Interviewer: How does a small helical binder grip a surface where exposed aromatic and aliphatic side chains lie among acidic loops?

Designer: It has to cover the greasy parts without stranding charged groups away from water. The target here is a bacterial DUF2185 domain-containing protein. Every structure is a computed model, and computation, not measurement, decides whether a substitution helps, harms or leaves binding alone.

Interviewer: The target sequence is: MKIQVGYIIASHDVIKSGKSIGYLYREEPDSKEDSGWRVFSGLENKEYVENANNFSMYNASTIVEIDPLIATVLETPYPASFERDEESGCFVRIKE

The starting minibinder, our current lead, is: QRRRIYRISDKLFEKILYQFLSDKGEKKYEKAKKQGSEEDKKFIRLYEEFISLSESKKINKAFLRFFFSALHDVIQ

What does R65Q, in the binder's third helix, do?

Designer: It scores level with the current lead and is not kept. Binder Arg65 forms a salt bridge with target Asp30, while glutamine hydrogen-bonds to that residue's side chain and backbone. Neutral hydrogen bonds can apparently replace the charge pair.

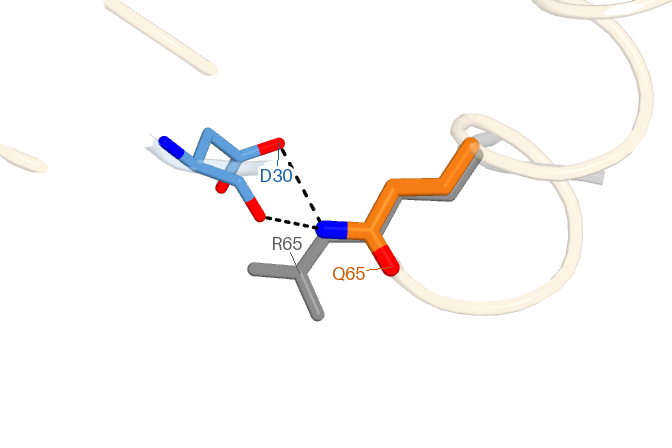
R65Q beside target Asp30, with the old side chain gray, the new one orange and the target blue. Here and below, any dashes link polar atoms that lie close in one sampled model; the text goes by what most predictions agree on, which may be fewer bonds.

Interviewer: And R7I with I16E?

Designer: Predicted affinity is far lower, and no reliable complex emerges. Binder Arg7, in the N-terminal loop, only grazes the target, whereas Ile16, in the first helix, rests on target Ala52 and Phe55. A carboxylate probably suits that nonpolar spot poorly, though this pair cannot assign blame.

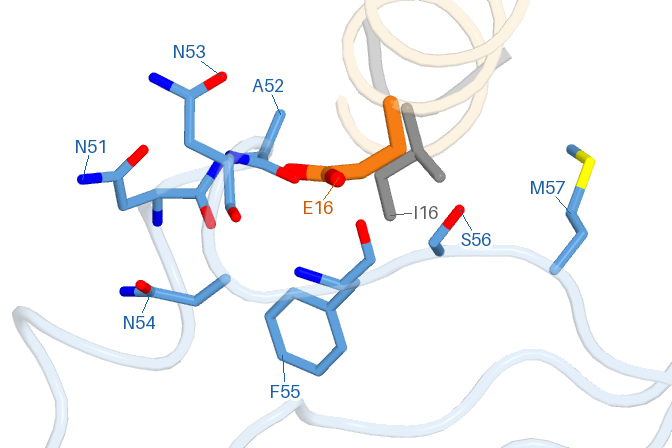
I16E laid onto the earlier pose, near target Ala52, Phe55 and Met57.

Interviewer: How about R3G and F68D?

Designer: That variant is inferior by the score. Glycine gives up the loop's contacts with target Lys95 and Glu96. In the third helix, Phe68 covers target Tyr7, Glu33 and Met57; aspartate hydrogen-bonds to Tyr7 but loses Met57 and brings negative charge against Glu33. Either substitution could be costly.

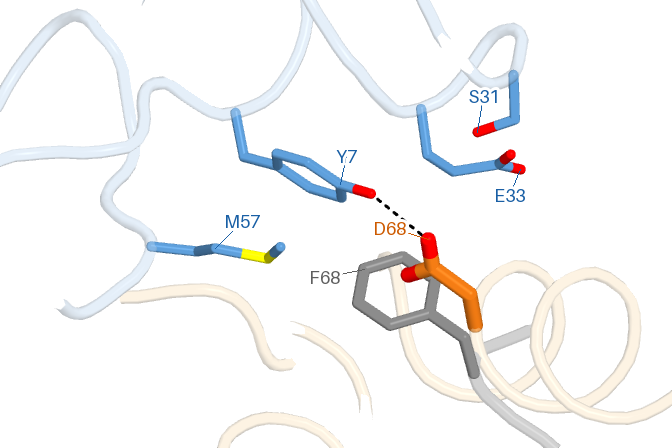
F68D with target Tyr7, Glu33 and Met57.

Interviewer: What if the only substitution is R3Y?

Designer: The score is about the same, so the current lead stands. Tyrosine leaves target Lys95 and Glu96 to lie against Gly22, Gly42 and Glu83 and hydrogen-bond to Glu86. Binder Tyr6 also swaps some partners, so gains and losses may cancel.

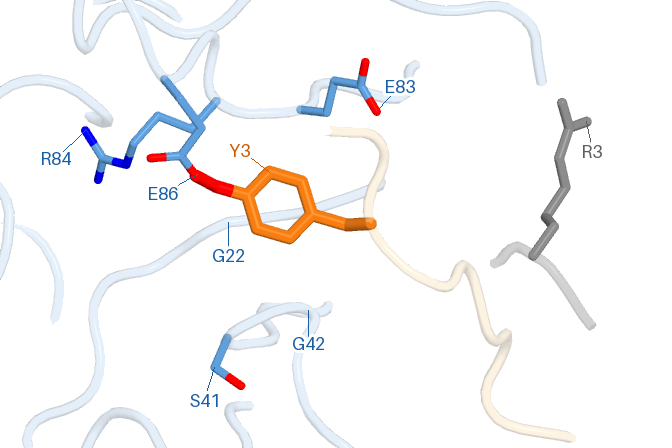
R3Y near target Gly22, Gly42, Glu83 and Glu86, with the old binder laid onto the new pose.

Interviewer: Take L12Y and I16V, both in the first helix.

Designer: Together they score far below the current lead, with no trustworthy pose. Binder Leu12 and Ile16 both touch target Ala52. Enlarging one while shrinking the other may spoil their joint fit, but their effects are not separated.

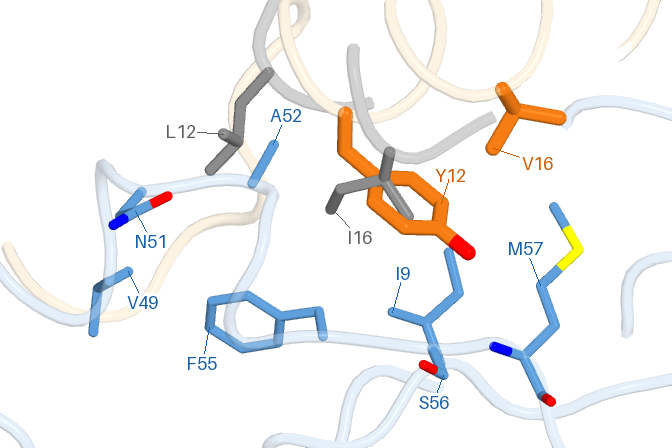
L12Y and I16V around target Val49, Ala52 and Phe55.

Interviewer: Back in the N-terminal loop, what do Y6M and R7Q give?

Designer: Lower predicted affinity. Binder Tyr6 nestles among target Tyr23, Phe40, Gly42, Glu44 and Val49, hydrogen-bonding to the backbone of Gly42 and Glu44. Methionine loses both bonds and its contact with Glu44 and Val49. Gln7 settles against target Tyr25, which does not seem to compensate.

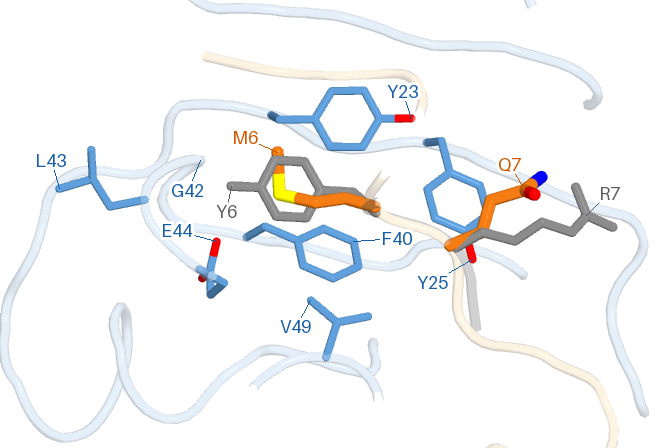
Y6M and R7Q with target Tyr23, Tyr25, Phe40, Gly42 and Glu44.

Interviewer: What happens with F20W, in the first helix?

Designer: Predicted affinity hardly moves, and phenylalanine stays. Either ring lies on target Met57. Binder Lys15 gains contact with target Ala52 while binder Ile75 loses several contacts, so the larger ring brings no evident net benefit.

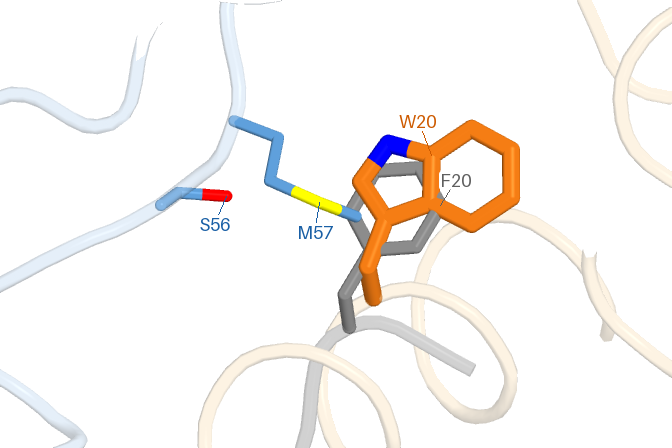
F20W beside target Ser56 and Met57.

Interviewer: And two tyrosines, I8Y and K61Y?

Designer: This variant is far inferior by the score and has no dependable placement. Binder Ile8 fits among target Ile9, Arg38, Phe40 and Phe55, its backbone hydrogen-bonded to Tyr25. Tyrosine may be too bulky there, although the third helix also forfeits Lys61's salt bridge with target Asp30.

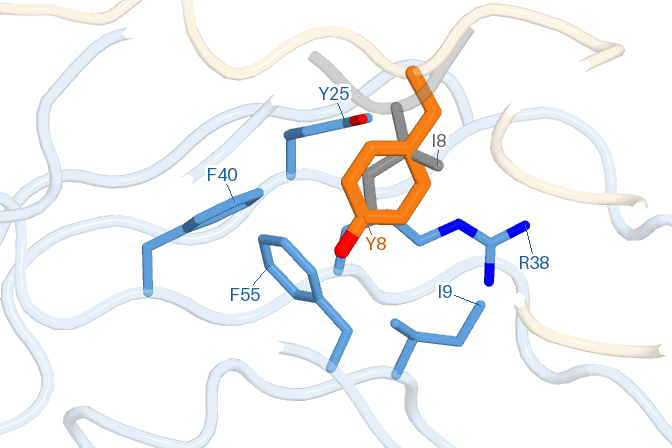
I8Y among target Ile9, Tyr25, Arg38, Phe40 and Phe55.

Interviewer: How does L12H with I16A fare?

Designer: It scores on a par with the current lead and is not carried forward. His12 reaches beyond target Ala52 to Glu50 and Phe55 and hydrogen-bonds to the Val49 backbone. Ala16 leaves Ala52 and Phe55 for Ile9 and Ser56. Histidine may cover what alanine vacates, so a large-and-small pairing can be tolerated here.

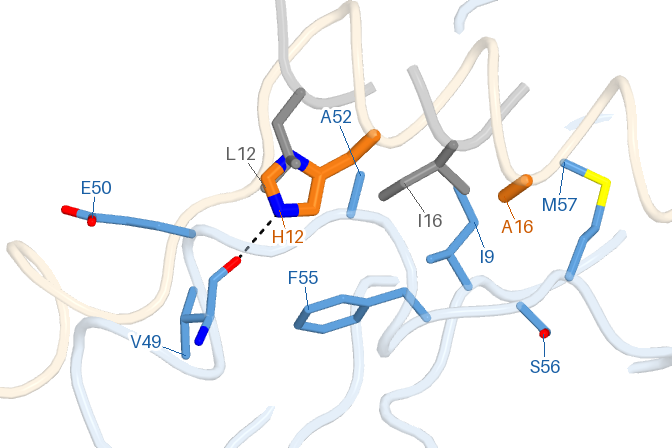
L12H and I16A with target Ile9, Val49, Ala52 and Phe55.

Interviewer: What about Q19N, further along that helix?

Designer: Predicted affinity is higher, and this variant becomes the current lead. Binder Gln19 only brushes target Asn53, whereas asparagine hydrogen-bonds to it; the shorter side chain presumably positions its amide better. Other contacts shift too, with binder Phe13 gaining target Asp34 and Arg38 and binder Ile75 losing Tyr58 and Asn59.

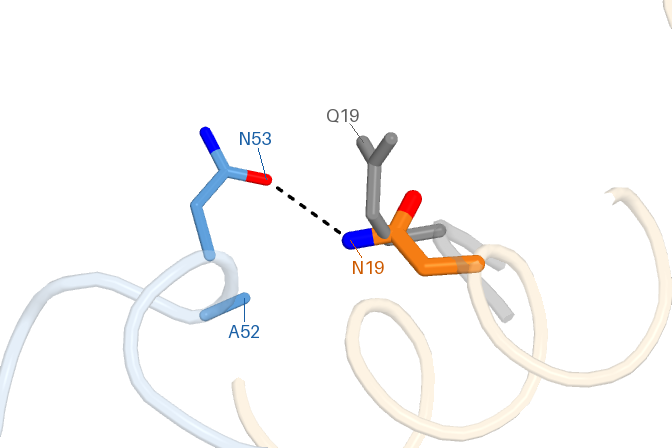
Q19N beside target Ala52 and Asn53.

Interviewer: On that background, what do F13Y and K61L do?

Designer: The pair is superior by the score, so both join Asn19 in the current lead. Binder Tyr13 keeps phenylalanine's contacts with target Ile9, Asp30, Asp34 and Arg38 and adds Met57. A ring with a polar tip plausibly suits this partly charged patch. Leu61 loses the salt bridge and scarcely reaches target Asp30, so that bridge seems dispensable, but neither substitution can be credited alone.

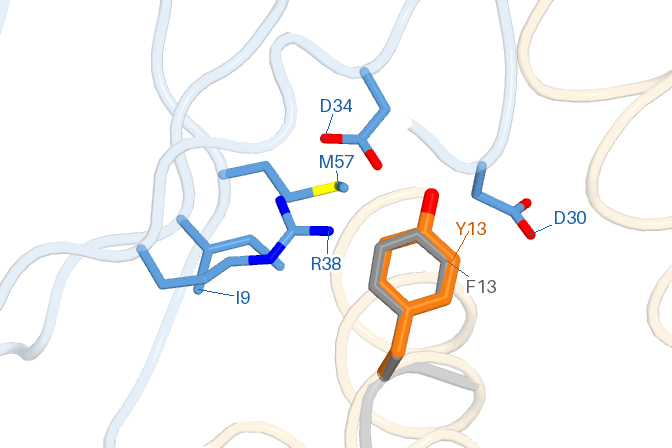
F13Y among target Ile9, Asp30, Asp34, Arg38 and Met57.

Interviewer: Where does R2E with F20M land?

Designer: It scores below the current lead. Binder Arg2 lies on target Tyr23 and forms a salt bridge with Glu83; glutamate, probably repelled, holds no lasting contact. Met20 keeps target Met57 but loses Tyr7, which Phe20 now touches. Both losses may matter.

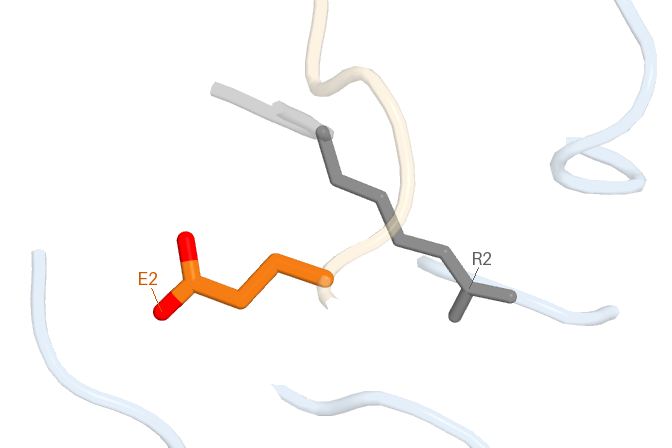
R2E, with the old binder laid onto the new pose and no target residue close enough to draw.

Interviewer: What does I16E do by itself?

Designer: Predicted affinity is much lower. Of Ile16's target partners, Ile9, Ala52 and Phe55, glutamate retains only Phe55. The binder shifts, and the hydrogen bond from its Asn19 to target Asn53 disappears. The likely cause is the cost of burying a charge, which could also explain the result with R7I.

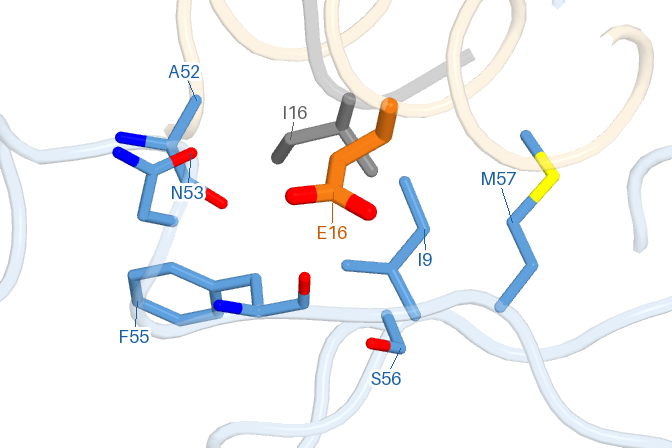
I16E with target Ile9, Ala52, Asn53 and Phe55.

Interviewer: And F20K with Q76M, at the binder's C-terminus?

Designer: By the score, it is inferior. Lys20 touches target Met57 and hydrogen-bonds to its backbone, but loses Tyr7. Met76 engages target Tyr58 and Asn59, where glutamine has no stable partner. Binder Tyr13 trades packing on target Asp34, Arg38 and Met57 for hydrogen bonds to Tyr7 and Asp30. The new bonds apparently do not repay the lost packing.

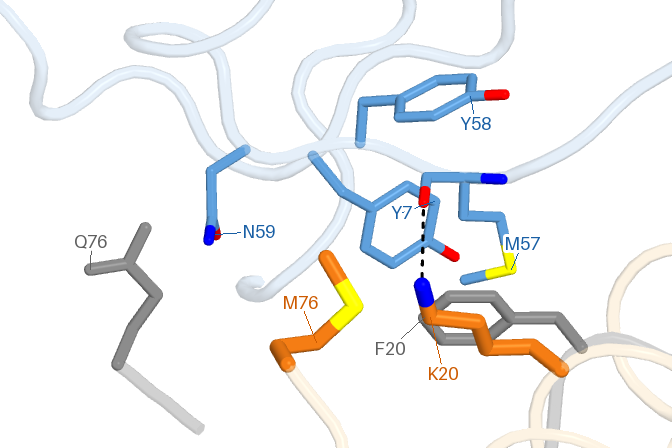
Q76M and F20K near target Tyr7, Met57, Tyr58 and Asn59, with the old binder laid onto the new pose.

Interviewer: What comes of Y6F with L12Y?

Designer: It scores well below the current lead, and the binder finds no convincing position. Phenylalanine lacks the hydroxyl that probably ties binder Tyr6 to the target backbone at Gly42 and Glu44. Tyr12, replacing leucine against target Ala52, also appears in an earlier unplaced variant, so it is suspect, though never tested alone.

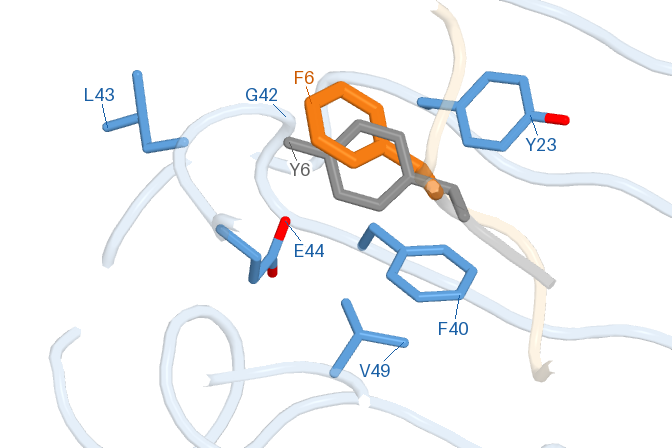
Y6F with target Tyr23, Phe40, Gly42, Glu44 and Val49.

Interviewer: How about R3K alongside I16E?

Designer: Predicted affinity is again far lower, with no credible complex. Lysine preserves the charge of binder Arg3, which touches target Glu96. Glu16 removes isoleucine's nonpolar packing and is damaging alone, making it the likelier cause.

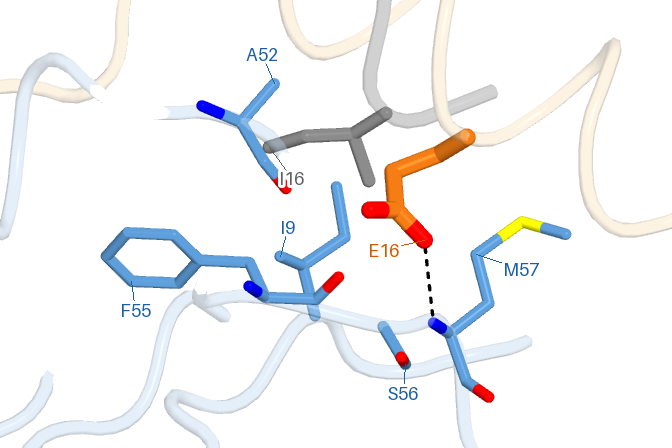
I16E near target Ile9, Ala52, Phe55 and Met57.

Interviewer: And S69A, in the third helix?

Designer: The score is essentially unchanged, and serine stays. Binder Ser69 hydrogen-bonds to target Glu33, which alanine hardly reaches. That bond seems worth little, perhaps because water can replace it.

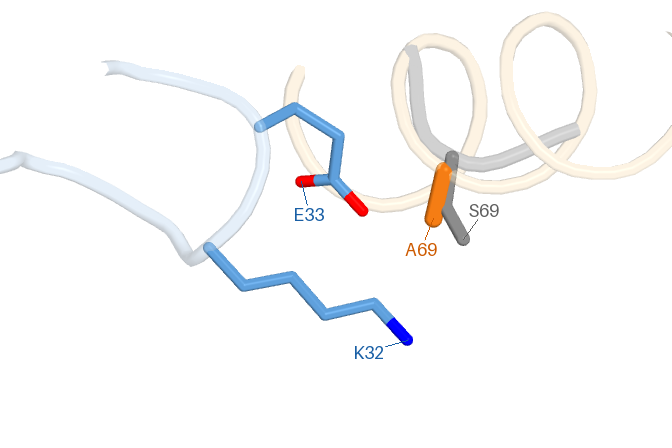
S69A beside target Lys32 and Glu33.

Interviewer: Which design is best overall?

Designer: The one carrying Q19N, F13Y and K61L. It scores far above the start, and its interface is predicted with confidence.

Its sequence is: QRRRIYRISDKLYEKILYNFLSDKGEKKYEKAKKQGSEEDKKFIRLYEEFISLSESKKINLAFLRFFFSALHDVIQ

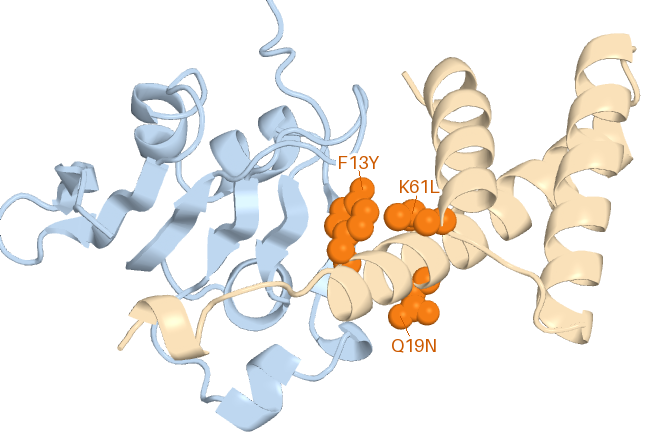
The final complex, with the target pale blue, the binder pale orange and the side chains that differ from the start as orange spheres.

Interviewer: So what does this target want from a binder?

Designer: The predictions favor a nonpolar core over target Ile9, Phe40, Ala52, Phe55 and Met57, supplied by binder Ile8, Leu12 and Ile16, with aromatic rings at 13, 20 and 68. They favor tyrosine at 6, for packing and backbone hydrogen bonds, and a short amide at 19, facing target Asn53. Tyr13 is supported together with Leu61, while binder positions 3, 65 and 69 tolerate some change.

The clearest thing to avoid is a negative charge at binder position 16. Evidence from paired substitutions also argues against tyrosine at 8 or 12, acids at 2 or 68 beside the target's glutamates, and giving up the ring at 6 or 20.